Designing an antibody Fv against a HicA family toxin

The target is a type II toxin-antitoxin system HicA family toxin: MSKLTIISSKEMVAILKRLGFDEIRQTGSHKFFSRQDGRNTVLPMHSKDLKRGLIKAILKDIGISDEEYEIMRKD

The starting Fv, numbered sequentially along each chain, is: VH: QVQLVQSGAEVKKPGSSVKVSCKASGGTFSNSAFHWVRQAPGQGLEYLGYINVNVGHTNYNEKFKGRVTITADKSTSTAYMELSSLRSEDTAVYYCARHEHNRNSGSNFYWGQGTMVTVSS VL: DVVMTQSPLSLPVTLGQPASISCRSSQSLLLGNGYNYLYWFQQRPGQSPRRLIYKASNRDSGVPDRFSGSGSGTDFTLKISRVEAEDVGVYYCMQALHYPSTFGQGTKLEIK

Folding the sequences together gives this model.
Amino acid sequence: MSKLTIISSKEMVAILKRLGFDEIRQTGSHKFFSRQDGRNTVLPMHSKDLKRGLIKAILKDIGISDEEYEIMRKD
Amino acid sequence: QVQLVQSGAEVKKPGSSVKVSCKASGGTFSNSAFHWVRQAPGQGLEYLGYINVNVGHTNYNEKFKGRVTITADKSTSTAYMELSSLRSEDTAVYYCARHEHNRNSGSNFYWGQGTMVTVSS
Amino acid sequence: DVVMTQSPLSLPVTLGQPASISCRSSQSLLLGNGYNYLYWFQQRPGQSPRRLIYKASNRDSGVPDRFSGSGSGTDFTLKISRVEAEDVGVYYCMQALHYPSTFGQGTKLEIK
């Protein structure tokens, strides 16, 4: 584990879509994502650099490990 | 112990509506998606749609989009499927299924006992 | 809609012998996370379906190890290494990547 690599909001949306999450609505600057297995998360869209704490919270919501994230973000 | 208990069998006339309930016990209701699947007598499984309970998001098979409504009530831990404008070809066993993802235990998928809906004049 | 094609549709098997069921998808079920969103269900006579395999190759809790799933992309297989009497029923594959989810036609397994 170690420090998660920082990515933008736009890059996180790409990861969520590759994981099969649907963008279901946007409320203000926040986009909501869900999957048919009951998982959901929220992502603020103003950031060129998402804070590591937020990235970690999103990974917990979507159920992927730090290792899986580091692999996926490189694509 | 996760259990899904569906409402009892129904006999309906063409043109009416049916609302089938699916009461869940065990697990975390709000961290689940509830799916609805039907099976006509002697036939295979046909998908109707789902609800992601926590965010209230629904998605319906286009075949049924104008006739099916799926809802959930967190206070009673119950999911519902309503099918309107019933026809004889809607005669089937209707199943609810609960899909949940637990970070520690992986993916779990549970089925209700089924509800027979018979549509006849 | 993604078409799921199972073969065979009828599978008579001698008790204790292996069985193999094929499922083919009209579109790839492999997502960028490396998982195949392909599921196998068993429906015993008169019962609700039960999930056997999730994400192509993972056995669900309580499923005997004689059941195994394999395959990737568009071609998937469910194997039973030694068929037992309790395995009689209909087996369905289902894809859960493309909306709406779709099932194969089912494979009826019988002891001959």

All structures and binding outcomes here come from a structure prediction model, and none has been measured at the bench.

1. VH N52S, VH H99I and VL G32D make predicted binding far weaker than in the starting design, our first reference. In that reference, VH N52 hydrogen-bonds to the target backbone at R35 and R39, VH H99 rests against target D37, and VL G32 grazes target R18. The variant cannot be placed with confidence. Serine may be too short to replace the asparagine's bonds, but any of the swaps could be responsible.

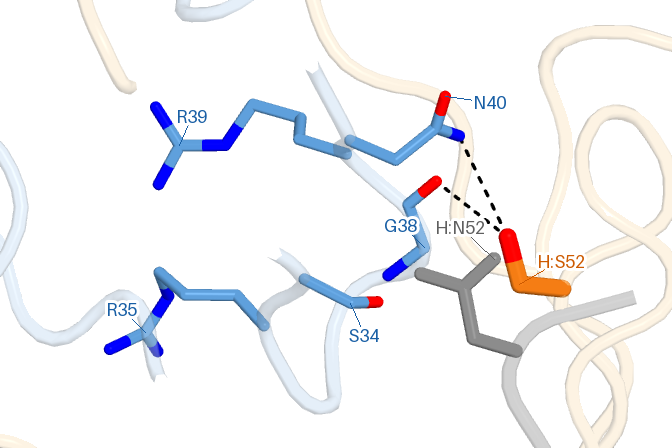
VH N52S beside target R35, G38 and R39, with the old side chain gray, the new one orange and target residues blue. The close-ups each come from a single predicted structure, whose polar contacts are dashed; a bond that most other predictions lack is treated as absent in the text.

2. With VH N52H and VL Y99H, the variant ranks about the same, so the reference stays. VH H52 lies against target S34 and G38 to N40, bonding to the backbone of G38 and R39. VL H99 trades a faint contact with target Q36 for a hydrogen bond to D22, and VL Y37 gains one to the target L19 backbone. Histidine can donate and accept hydrogen bonds, so it plausibly covers much of asparagine's job.

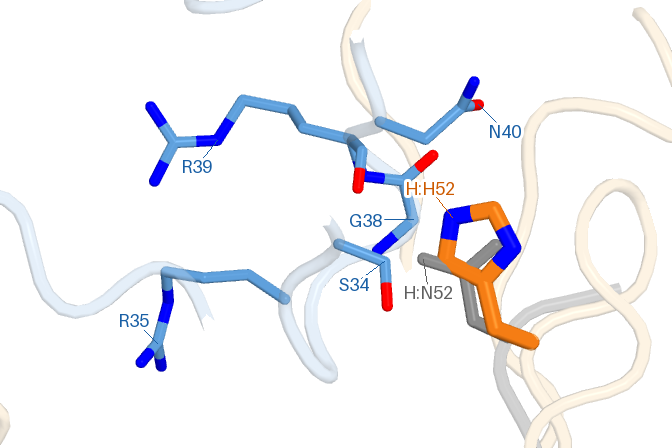
VH N52H with target S34, R35, G38, R39 and N40.

3. The variant carrying VH N52T, VH H101L and VL Y99Q is predicted to bind worse. It replaces both the backbone-binding asparagine and the histidine lying against target R39, along with a tyrosine that only brushes target Q36. Branched threonine may fit poorly against the target loop, though there is no reliable pose to check this.

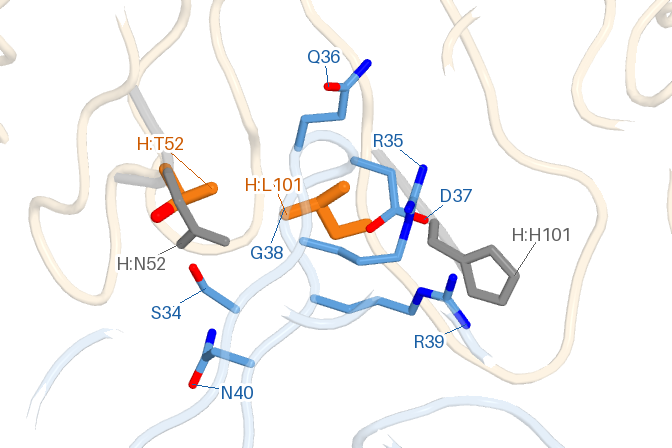
VH N52T and VH H101L laid onto the reference pose, with target S34 through N40.

4. Pairing VH V55Q with VL S101L ranks far worse. VH V55 normally nestles against target I24 and N40 while its backbone bonds to R25, and VL S101 hydrogen-bonds to target Q36. The new pose is uncertain, but both swaps look chemically mismatched: one puts an amide beside a hydrophobic isoleucine, and the other removes a bonding hydroxyl.

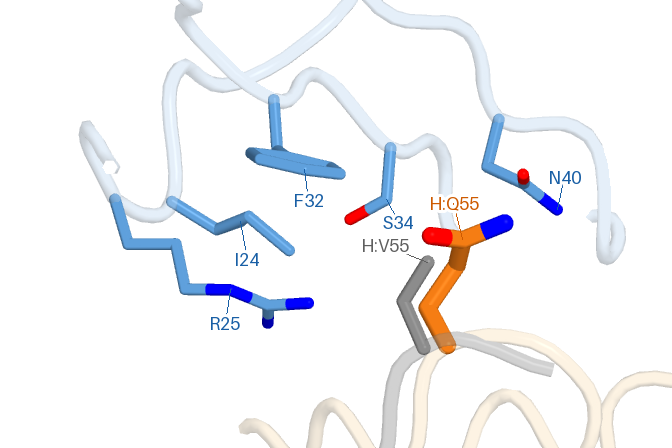
VH V55Q laid onto the reference pose, near target I24, R25 and N40.

5. VH H35I, VH Y50Q and VH H57T leave the Fv far less likely to bind, by the model. VH H35 and Y50 both press against target Q36, with H35 also bonding to its backbone, while VH H57 covers target I24. Losing these rings together probably strips away much of the fitted surface, and the model finds no dependable placement.

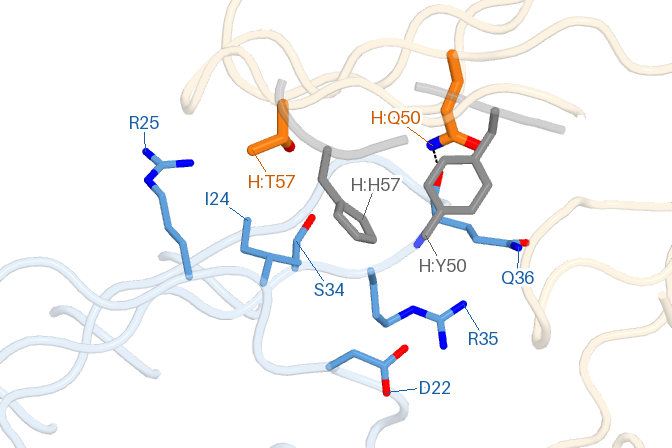
VH Y50Q and VH H57T with target I24, S34, R35 and Q36.

6. Predicted binding is stronger with VH N31K and VH H99R, and this variant becomes the reference. VH K31 only skims target D37 and G38. VH R99 keeps the contact with target D37, and VH H101 gains a backbone-to-backbone hydrogen bond to that residue. Extra positive charge near the aspartate may help, although VH R99 also sits close to positively charged target R35. Neither swap can take the credit alone.

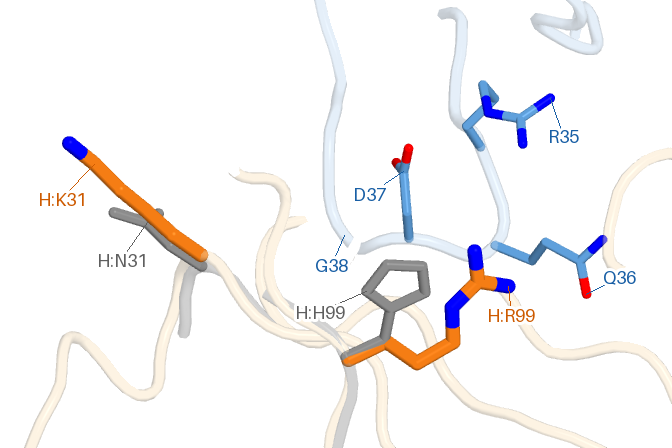
VH H99R and VH N31K with target R35 through G38.

7. On its own, VH A33H ranks worse. The alanine sits against target D37, whereas the histidine meets target S34 and Q36 and the Fv adopts a different pose. The likely reading is that the original arrangement has room for a methyl group here but not for a ring.

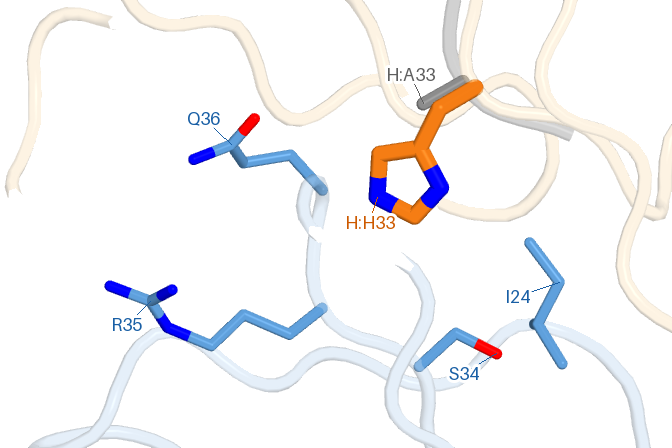
VH A33H with target I24, S34, R35 and Q36, the old binder laid onto the new pose.

8. VL A96L is predicted to bind better and is carried forward. The alanine bonds to target R35 and Q36 through its backbone; leucine keeps the Q36 bond and adds side-chain contact there. VH R99 now bonds to target Q36 and is no longer close to R35, VH S107 meets target D37, and VL S101 loses its Q36 bond. The larger side chain seems to fill space beside the glutamine and resettle its neighbors.

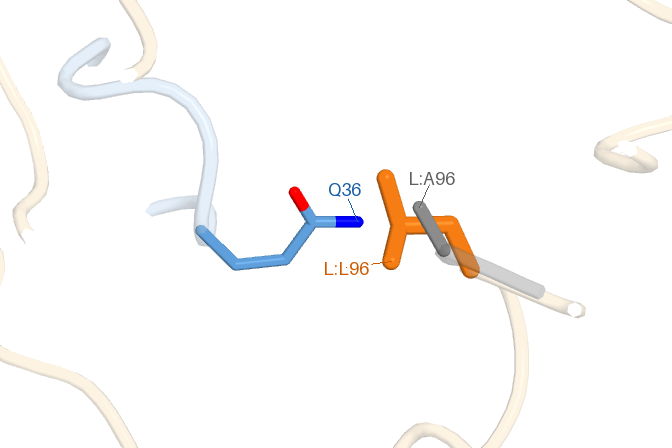
VL A96L beside target Q36.

9. Together, VH H57Y, VL N33D and VL Y99N rank better, giving a new reference. VH Y57 covers target I24 as the histidine did. VL D33 turns a glancing approach into a backbone-to-backbone bond with target R18, VL N99 bonds to target D22 where tyrosine had no stable contact, and VL L31 settles against target G20. The new contacts suggest a better-seated VL, though no swap is isolated.

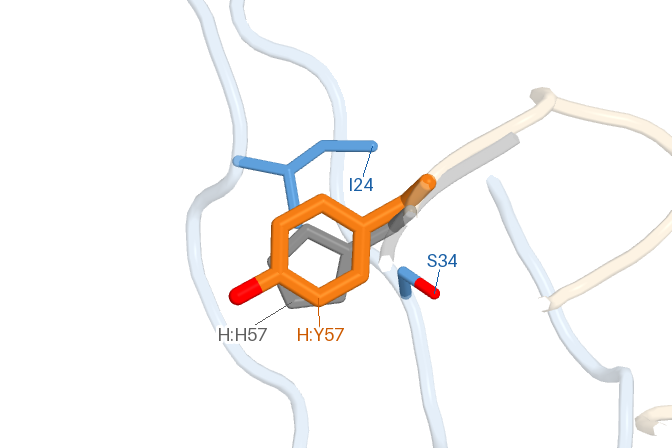
VH H57Y with target I24 and S34.

10. Predicted binding is much weaker after VH V55W, VH Y57L and VL N99Y. Both residues covering target I24 change, and the asparagine that bonds to target D22 goes. Tryptophan may be too bulky for the valine's place, but with no trustworthy pose that remains a guess.

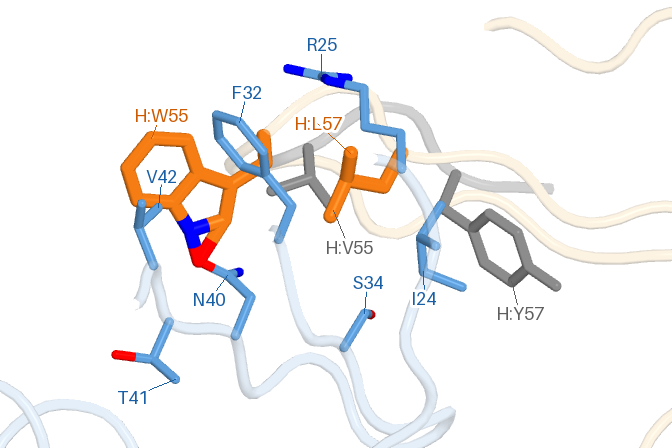
VH V55W and VH Y57L with target I24, R25, F32 and N40.

11. The single swap VH H35L ranks far worse. Histidine lies against target Q36 and hydrogen-bonds to its backbone; leucine cannot make that bond and hardly reaches the residue. VH A33 loses its contact with Q36 and VH R99 its bond to it, while VH R103 gains a bond to the target G63 backbone. This points to VH H35 as an organizer of the site around the glutamine.

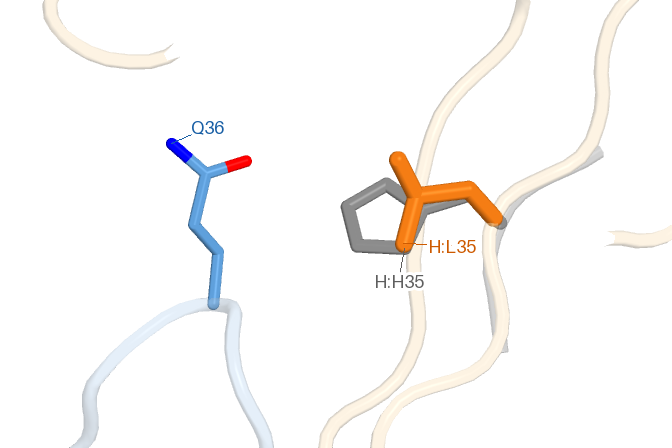
VH H35L beside target Q36.

12. By the model, VH S32G, VH Y57A and VH R99A make binding less likely. VH position 32 stays marginal, and the alanines still touch target I24 and D37, respectively. However, the arginine's bond to target Q36 disappears, as do the contacts of VH A33 with Q36, VH N52 with target S34 and VH S107 with D37. New hydrogen bonds involving backbone elsewhere apparently do not make up for the trimmed side chains.

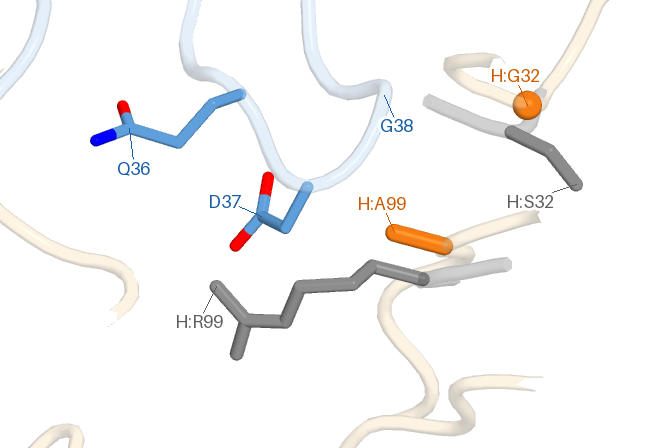
VH R99A and VH S32G with target Q36, D37 and G38.

13. VH R99F with VH S105G is predicted to bind worse. Phenylalanine still leans on target D37 but cannot hydrogen-bond to Q36. VH S107 also lets go of target D37, and VH A33 of Q36. VH position 105 has no lasting contact either way, so losing the arginine is the likelier cause, although glycine could loosen the loop.

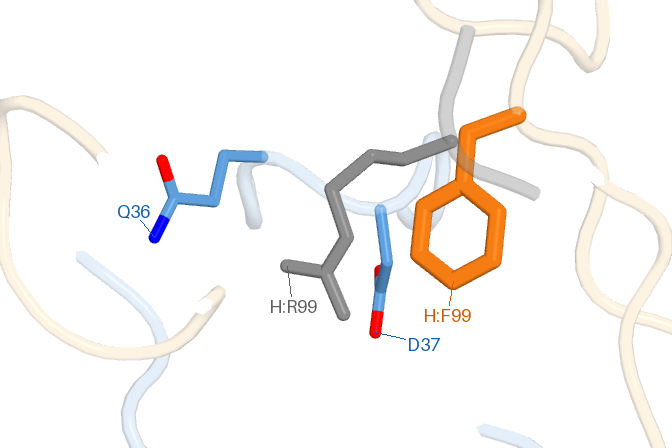
VH R99F with target Q36 and D37.

14. VL G32A leaves predicted binding about level, and the reference is unchanged. Glycine's backbone bond to target R18 gives way to alanine resting against that residue. VL L96 gains a backbone bond to target R35 while VH R99 loses its bond to target Q36, which looks like an even trade.

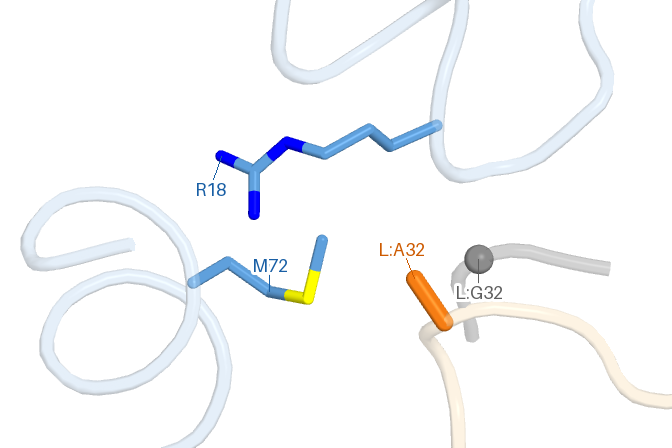
VL G32A with target R18 and M72.

15. Combining VH N104G, VH S107E and VL G32A ranks better, and all three join the reference. VL A32 again meets target R18. VH position 104 has no steady contact before or after, and VH E107 gives up serine's hold on target D37. Target Q36 loses its bond and close fit with VL L96 but gains a bond from VL N99 and contact with VH R99, which is again near target R35. Since VL G32A alone is neutral, the VH swaps probably contribute, perhaps through loop shape; the contacts do not clearly explain the gain.

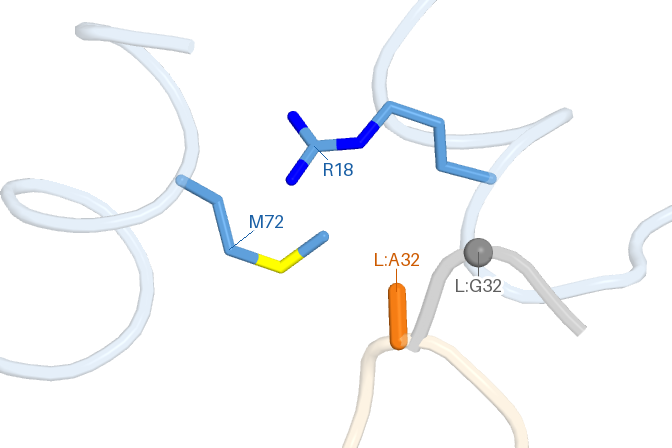
VL G32A in this variant, beside target R18 and M72.

16. With VH N52M, VL L31W and VL N99E, the Fv is predicted to bind far worse. In the reference, VH N52 bonds to target S34 and the backbone of R35, G38 and R39, a network methionine cannot reproduce. Tryptophan may crowd the place where VL L31 meets target L19 and G20, and VL E99 would put an acid beside target D22. Each is plausible, but the pose is too uncertain to choose among them.

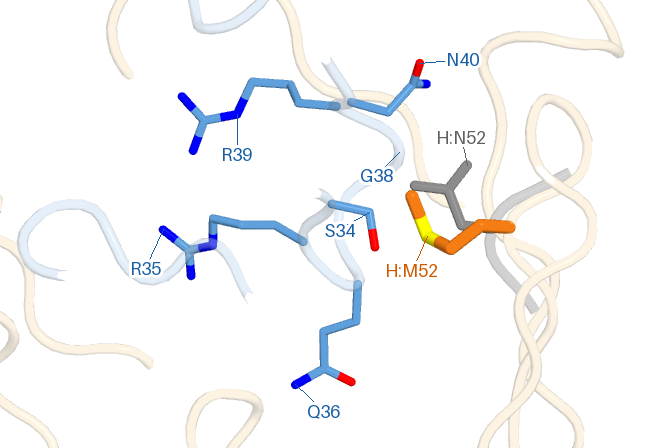
VH N52M with target S34, R35, G38 and R39.

17. VL L31Y plus VL L96Q makes predicted binding much weaker. VL Y31 shifts from target L19 and G20 to R18 and G20, and bonds to the K17 backbone; VL Q96 forms bonds to target Q36. Meanwhile, VL A32 loses its contact with target R18, VL N99 its bond to D22, and VH V55 its backbone bond to R25. The new bonds appear to come at the cost of fit across both chains.

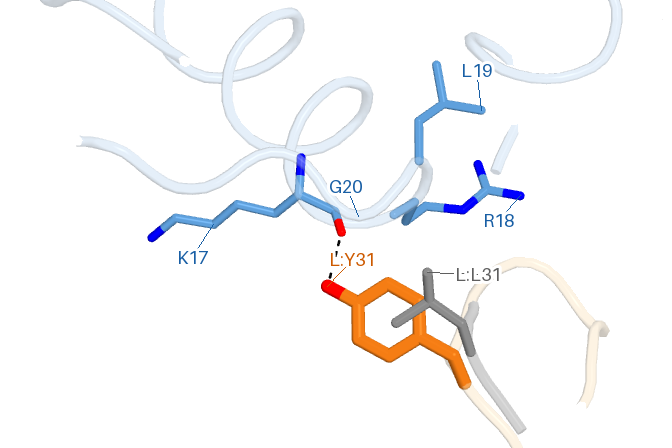
VL L31Y with target K17 through G20, the old binder laid onto the new pose.

18. The variant with VH A33G, VH R99H and VL N99P ranks far worse. Glycine loses alanine's contacts with target Q36 and D37, histidine holds only D37, and proline touches Q36 without asparagine's bonds to it or to target D22. VH H101 also loses its backbone bond to D37. VH Y47 and Y50 pick up hydrogen bonds, but these seem a poor substitute for the earlier grip.

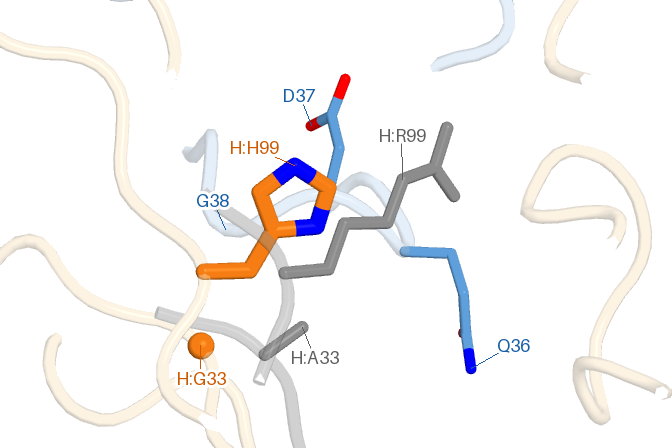
VH R99H and VH A33G with target Q36, D37 and G38.

The best design overall is variant 15, which ranks far better than the start and has a confidently predicted interface. It carries VH N31K, H57Y, H99R, N104G and S107E, with VL G32A, N33D, A96L and Y99N: VH: QVQLVQSGAEVKKPGSSVKVSCKASGGTFSKSAFHWVRQAPGQGLEYLGYINVNVGYTNYNEKFKGRVTITADKSTSTAYMELSSLRSEDTAVYYCARREHNRGSGENFYWGQGTMVTVSS VL: DVVMTQSPLSLPVTLGQPASISCRSSQSLLLADGYNYLYWFQQRPGQSPRRLIYKASNRDSGVPDRFSGSGSGTDFTLKISRVEAEDVGVYYCMQLLHNPSTFGQGTKLEIK

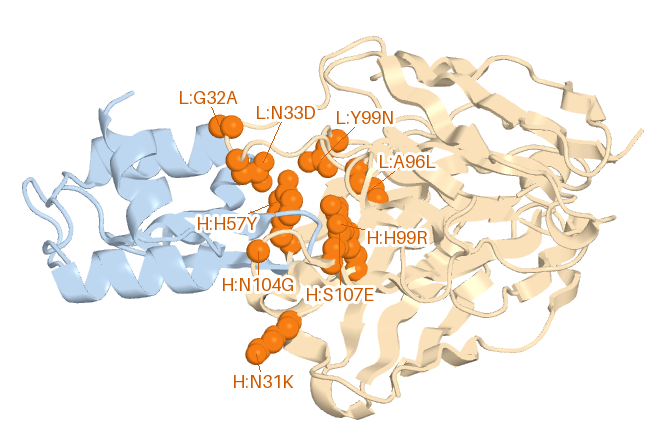
The whole final complex, with the target pale blue, the binder pale orange and side chains that differ from the start as orange spheres.

Above all, the predictions favor a close, polar fit around the target's S34 to N40 stretch, centered on Q36 and D37. Single swaps give the clearest advice: histidine at VH 35 to bond to the Q36 backbone, small alanine at VH 33, and leucine over alanine at VL 96. Evidence from combined swaps supports arginine at VH 99, reaching both Q36 and D37 despite nearby R35, and asparagine, or possibly histidine, at VH 52 to bind the exposed backbone. VH Y50, N54 and H101 and VL Y37 and S101 complete this part of the modelled site.

Around that center, the predictions favor valine at VH 55 and an aromatic ring at VH 57 over target I24, a compact neutral hydrogen-bonding residue at VL 99 for target D22, and leucine at VL 31 with a small neighbor at VL 32 along target R18 to G20. These preferences rest mostly on combined swaps and are less certain.

The predictions argue against bulk at VH 33, and probably at VH 55 and VL 31, and against hydrophobic replacements for the hydrogen-bonding side chains at VH 35, 52 and 99. A new hydrogen bond is not enough to recommend a swap, since several variants gain one while losing established contacts and rank worse.